# A minibinder for a mycothiol-dependent maleylpyruvate isomerase domain protein

The target was a protein from Nocardioidaceae that contains a mycothiol-dependent maleylpyruvate isomerase metal-binding domain. Its binding site was a largely helical surface bordered by a short strand and several loops.

Target sequence: MTQTLPGSVELLDRALGYTRARLAVVHSELLCRPTPCEGWTLADLLAHLEDGLDTFTEAAGGAVEVRGGSTAAGRLDSLRDKACALLAAWSEPTPGDVVIETAGAHVDLAAPTLVATAALEVTVHGWDVGQSTGERAAIPANLAQHLLPIAHRLVGAGDRGARFKRARPVPAMAPYDQRLLGFLGRT

Starting 63-residue binder: MDKLKELYEMAKESEVVKLEKKDGKIVVSSGNEEVEFSSREEKVIVEILFMVIEVRREKRRRR

Modelled complex:
């Protein structure tokens, strides 16, 4: 195990903080802007982020809903509420989030990985939001440093890389945020 | 990952996907159907969750 659950929760908290700052400047006039995600407007990206927050939050309980998400109305407030719910779901230690019939399986084998994956997803799409709004902020170096091995483990396993484009070359001594973004096919 | 494609098609017709660990395997179920995966592949769980995210997107786009 390369990560602990408390360490992964701390990473998720940092990711949410970075992305919350990016979301703070979003307003309705920006929703039609393109994003680094090909074919997605900012509105599409925010809907995707909401779906992800819901899915990772529900995973803590061992059952995820596949129904469609909420409408565009109130989405920014909904994202803030769901970010809090996600962090709470993975921060609570025991009986409240344990469905005994399923708890041992995902907590023992996958929980740090799931939380770390959520942190990666939140961070990278937070960066995408900033690119779309024009309020660009580099992913903090320490956050990117810890996310980079997670990205290598998760993306390198899939031939398709449907969520991420093919890696782009980046110098070996580049800052961690550039290495992370390059590996994920962004620049 | 023929099993993930099978699960994806099942999930399009379902409301809930449940994840359980039984006898060292990850069992993913929806309605009356189940698909089993080796618990040794942590990335399988992650791929299942991204499949759910994609199904949510597809259902939202149809409205």
């Amino acid at each position: 195990m390369t990560q602990t659950l408390p360490g992964s929760v701390e990473l998720l908290d940092r990711a949410l903080g970075y992305t919350r700052a990016r979301l703070a400047v979003v307003h309705s006039e920006l929703l039609c802007r393109p994003t680094p995600c090909e074919g997605w407007t900012l509105a599409d990206l925010l809907a995707h982020l909401e779906d992800g927050l819901d899915t990772f939050t529900e995973a803590a309980g061992g059952a995820v809903e596949v129904r469609g998400g909420s409408t565009a109305a109130g989405r920014l407030d909904s994202l803030r509420d769901k970010a809090c719910a996600l962090l709470a779901a993975w921060s609570e230690p025991t009986p409240g989030d344990v469905v005994i019939e399923t708890a041992g399986a995902h907590v023992d084998l996958a929980a740090p990985t799931l939380v770390a994956t959520a942190a990666l997803e939140v961070t990278v799409h937070g960066w995408d939001v900033g690119q779309s709004t024009g309020e660009r902020a580099a992913i903090p170096a320490n956050l990117a440093q810890h996310l980079l091995p997670i990205a290598h483990r998760l993306v390198g396993a899939g031939d398709r890389g449907a969520r991420f484009k093919r890696a782009r070359p980046v110098p070996a001594m580049a800052p961690y945020d550039q290495r992370l973004l390059g590996f994920l096919g962004r620049t | 990952m023929d099993k993930l494609k099978e699960l994806y098609e099942m999930a399009k017709e379902s409301e809930v996907v449940k994840l359980e660990k039984k006898d060292g395997k990850i069992v993913v179920s929806s309605g009356n159907e189940e698909v089993e995966f080796s618990s040794r592949e942590e990335k399988v769980i992650v791929e299942i969750l991204f499949m759910v995210i994609e199904v949510r997107r597809e259902k939202r786009r149809r409205r």

The binder's first strand and the preceding loop ran alongside target residues G62 to R67, while its second helix lay across the target's helices. All structures and binding outcomes described here came from computation, and none was measured. Each candidate was built on the working design, the best so far, and compared with it.

## The middle of helix 2 and the end of strand 1

F50W gave a predicted gain. The phenylalanine had rested against target T117, E121 and R163. Tryptophan stayed against T117 and R163, reached L154 and formed a hydrogen bond to E121. Its larger ring and NH donor probably suited this partly polar surface. The change entered the working design.

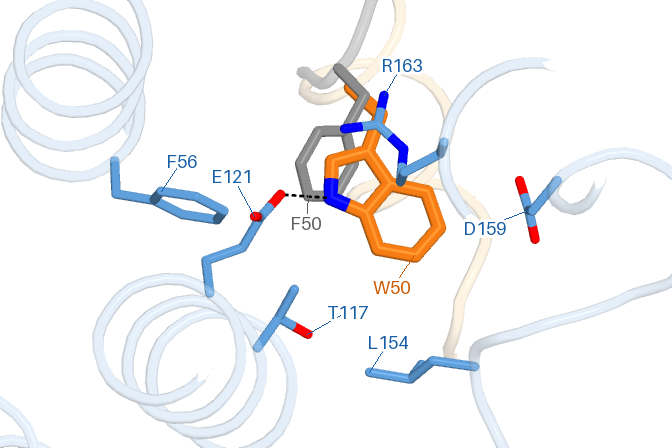
F50W beside target T117, E121, L154 and R163, with the old side chain in gray, the new one in orange and target residues in blue. In every panel, a dashed line is a polar contact in that particular model; a bond that most other predictions lack is treated as absent in the text.

With K21I, the binder was predicted to bind worse. The lysine had only grazed target I100 and E101. Isoleucine met target H106 instead, while the binder's W50 lost contact with L154. These small shifts did not clearly explain the loss, and K21 stayed.

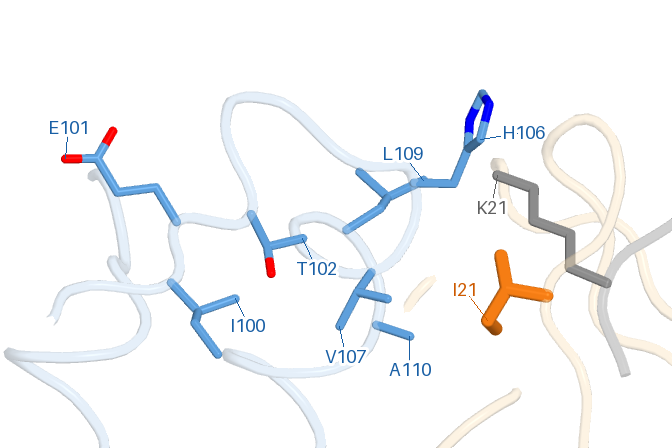
K21I near target I100, E101 and H106.

## The end of helix 2 and its flanks

E15M/I53Y/R60Q produced a large predicted loss and was dropped. No reliable bound arrangement emerged, so only the old contacts offered clues. E15 and R60 had formed salt bridges with target R67 and D51, respectively, and I53 had sat against target G52 and T55. Tyrosine may have been too bulky there, or the missing charges may have mattered.

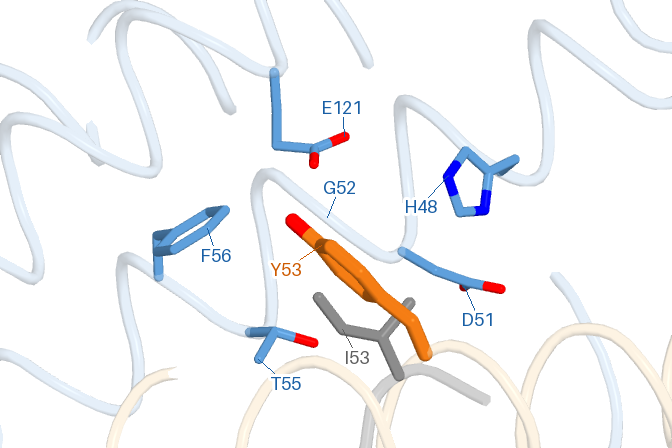
I53Y among target H48, D51, G52 and T55.

K21F/E42L/R60L was also predicted to bind far worse, again without a trustworthy model of the complex. K21 had made little contact, but E42 had hydrogen-bonded to target T113 and paired with R153, and leucine could do neither. Both this candidate and the previous one removed R60's salt bridge to target D51, a possible common cause that neither isolated. The working design stood.

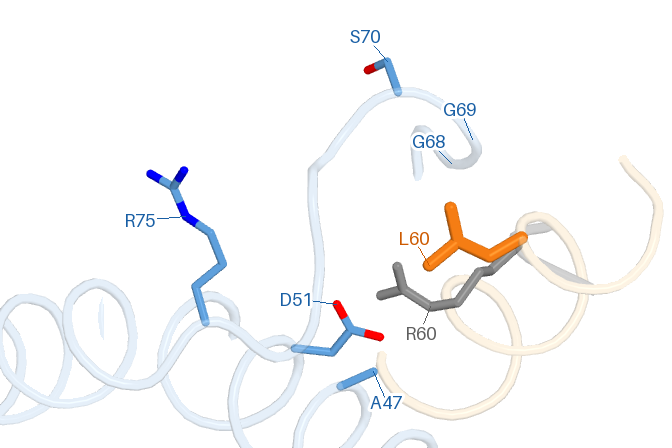
R60L near target A47, D51 and G69.

## The strand edge and the helix beside it

The single change S14I brought a large predicted loss and was discarded. This loop serine had just brushed target V66, and isoleucine found no lasting partner. Further along, the binder's V17 and L19 lost their backbone hydrogen bonds to target V64 and G62, and V16 left A63. A branched, nonpolar residue may have reshaped the loop and pulled the strand out of line.

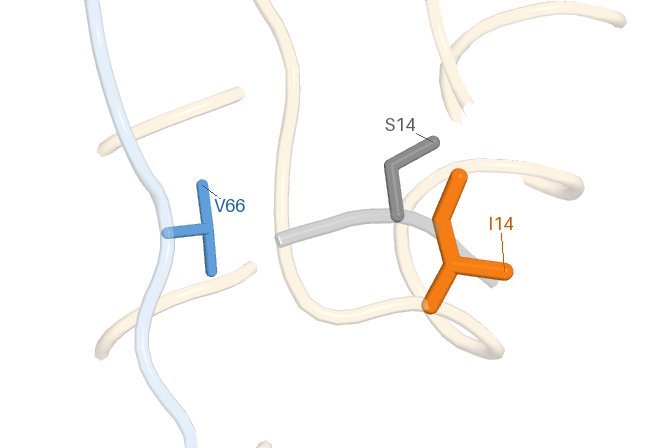
S14I near target V66.

L19I/K21A/R56K left predicted binding about the same and was not adopted. I19 kept the bond to target G62, which used only the backbone, and A21 touched target V107. R56 had formed salt bridges with target D51, D54 and E58. Lysine gave these up but stayed against D51 and V66 and hydrogen-bonded to T55, suggesting that the salt bridges were dispensable.

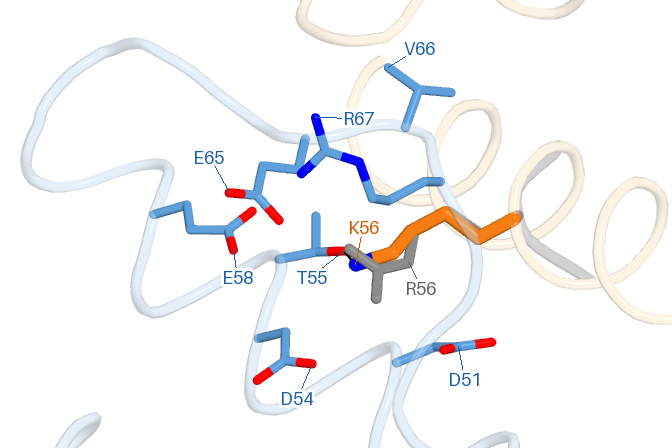
R56K among target D51, D54, T55, E58 and V66.

A11L/I53L/E54D was predicted to bind better. In helix 1, leucine settled against target V66, which alanine had scarcely reached. L53 kept isoleucine's contacts with target G52 and T55 and added H48 and D51, perhaps because leucine branches farther from the backbone. The binder's D54 formed a salt bridge with target R163, where the longer glutamate had held no steady contact. Any of these could have helped, and all three changes were carried forward.

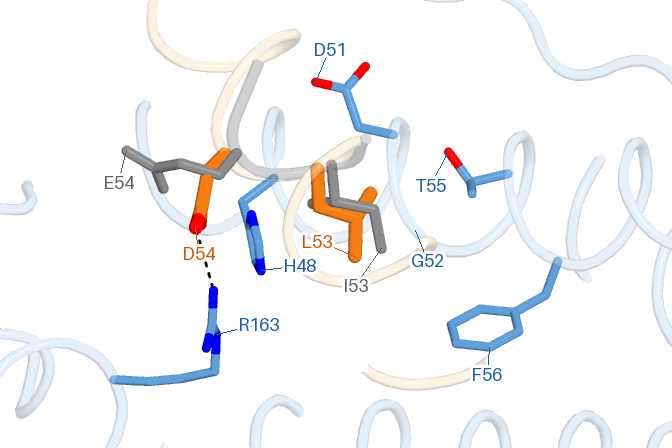
I53L/E54D with target H48, D51, G52, T55 and R163.

## The edge around target V66 and R67

Predicted binding was essentially unchanged by E15D. Like glutamate, aspartate lay against target R67 and made a backbone hydrogen bond with V66, so side-chain length seemed to matter little. The working design kept E15.

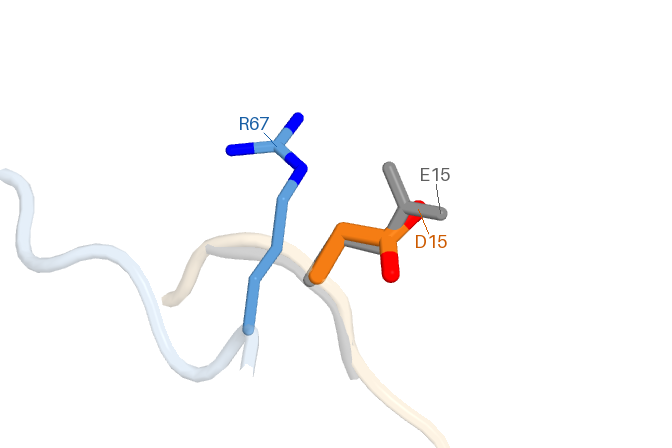
E15D beside target R67.

For L19P/K43L/K59R, the result was a large predicted loss, and the candidate was set aside. Its placement on the target was uncertain. L19 had bonded through its backbone to target G62 and touched V64, K43 had paired with target D159, and K59 had bonded to the backbone of target V66. Proline lacks a backbone NH and fits poorly in strands, making it the likeliest culprit, though it was not tested alone.

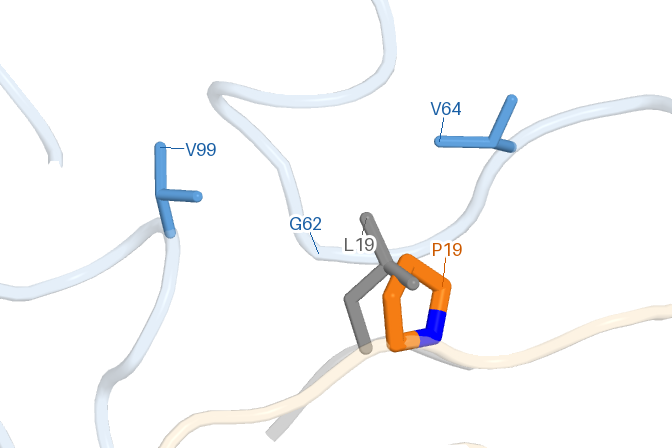
L19P laid onto the earlier design's pose, near target G62 and V64.

L11V/K21W/K22S/R56W was predicted to bind much worse, yielded no dependable complex and was not kept. K21 and K22 had made little or no contact. Valine shortened the side chain that had reached target V66, while tryptophan put a bulky, uncharged ring where R56 had met target D51, D54 and E58. That mismatch was a plausible cause, but the effects could not be separated.

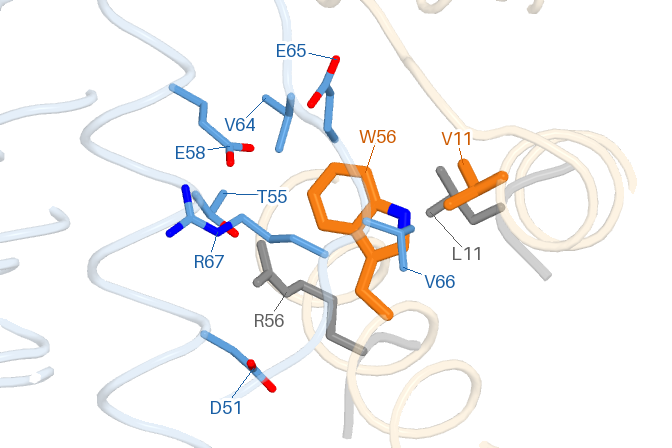
R56W/L11V near target D51, T55, E58 and V66.

E15K/V52I/R56K gave neither a predicted gain nor a loss, and the working design remained. K15 lost contact with target R67 but preserved the backbone bond to V66 despite the reversed charge. I52 touched target V64 as valine had. K56 again lacked arginine's salt bridges while holding on to target D51, T55 and V66.

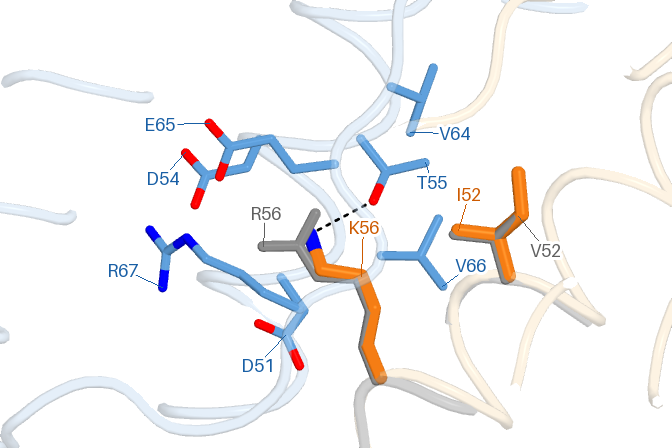
R56K/V52I with target D51, T55, V64 and V66.

E15M/L19I/K43I/M51I made little difference to predicted binding and was not taken up. M15 and I19 retained the backbone bonds to target V66 and G62. I43 gave up lysine's salt bridge to target D159, and I51, like methionine, only skimmed target R163. The tolerance of E15M here suggested that the earlier loss with E15M/I53Y/R60Q owed more to the helix changes.

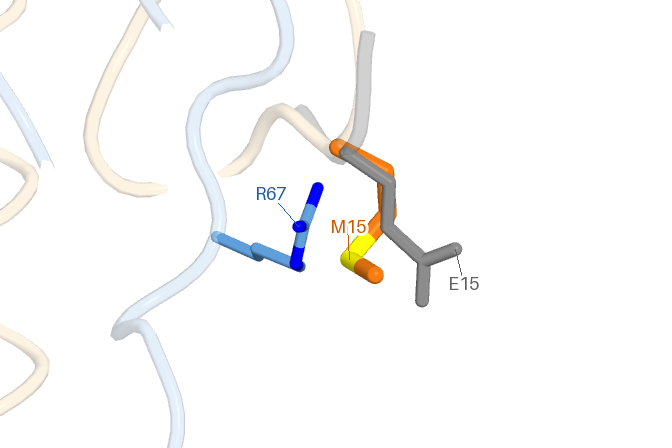
E15M beside target R67.

## Along the face of helix 2

R56K alone was predicted to bind about as well as the working design, which kept arginine. The salt bridges to target D51, D54 and E58 disappeared, as did a hydrogen bond to the E65 backbone. Contacts with D51 and V66 and the hydrogen bond to T55 survived. A long, positive side chain apparently sufficed.

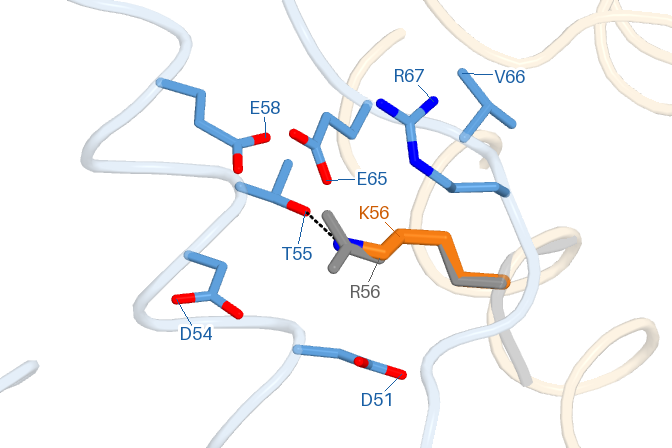
R56K with target D51, D54, T55, E58 and E65.

A predicted gain came with E15K/K18N/V46A/L49M. K15 kept the backbone bond to target V66, and N18 remained as peripheral as lysine had been. The smaller A46 traded contact with target T117 for L154, and flexible M49 occupied leucine's place against target T55, F56 and L114. Nearby, the binder's E42 gained packing against R153 and L154, and I45 against T113, although K43 lost its salt bridge to D159. The helix may have seated more closely, but no single change could be credited. All four joined the working design.

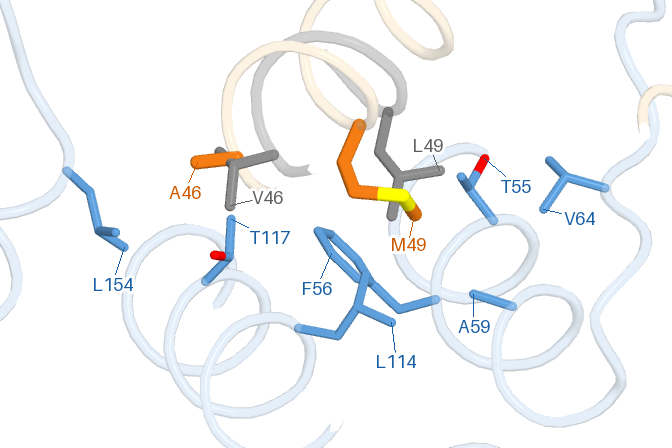
L49M/V46A among target T55, F56, L114, T117 and L154.

On this background, R56K once more left the prediction about level and was not retained. Lysine kept the contacts with target D51, T55 and V66. It lost the salt bridges to D51 and E58 but also avoided arginine's close approach to the like-charged target R67, effects that may have offset each other.

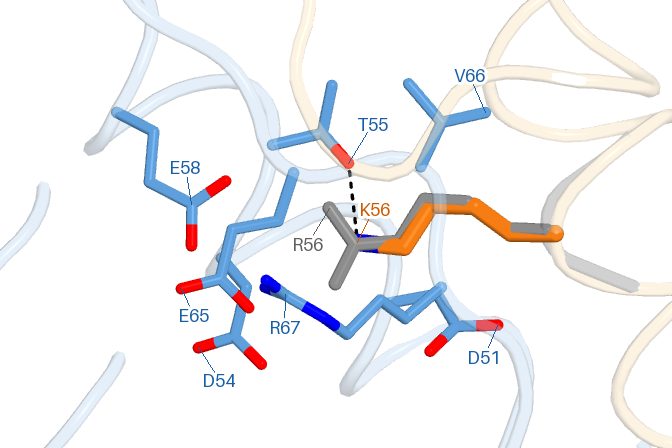
R56K near target D51, T55, E58, V66 and R67.

## The whole interface

The best design carried A11L/E15K/K18N/V46A/L49M/F50W/I53L/E54D. It was predicted to bind far better than the starting binder, with a confidently modelled interface.

Final sequence: MDKLKELYEMLKESKVVNLEKKDGKIVVSSGNEEVEFSSREEKVIAEIMWMVLDVRREKRRRR

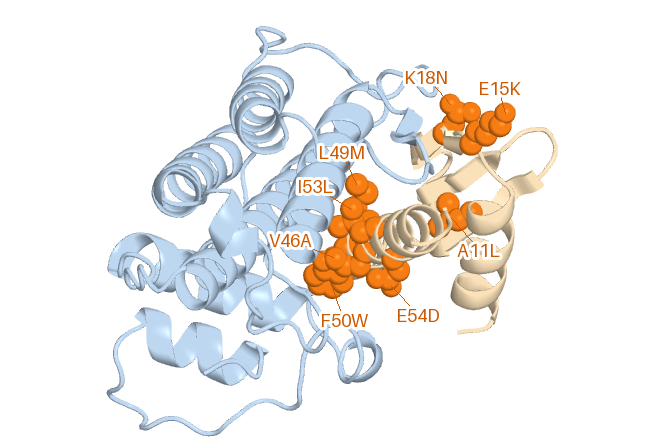
The final complex, with the target in pale blue, the binder in pale orange and side chains that differ from the start as orange spheres.

The predictions favored a binder whose backbone at positions 15, 17 and 19 paired with target V66, V64 and G62, with L11 also resting on V66. Position 15 tolerated acidic, basic and nonpolar side chains. On helix 2, they favored nonpolar I45, M49 and L53, a small residue at 46, and tryptophan at 50 bonded to target E121; of these, only tryptophan's benefit was isolated. Around that core, the preferred design placed acidic residues at 42 and 54 opposite target R153 and R163, and basic ones at 56 and 60 near target D51, with either arginine or lysine serving at 56.

The predictions argued against isoleucine at 14 or 21. Less certainly, since these changes came only in combination, they disfavored proline at 19, bulky aromatics at 21, 53 or 56, and removing the charge at 42 or 60.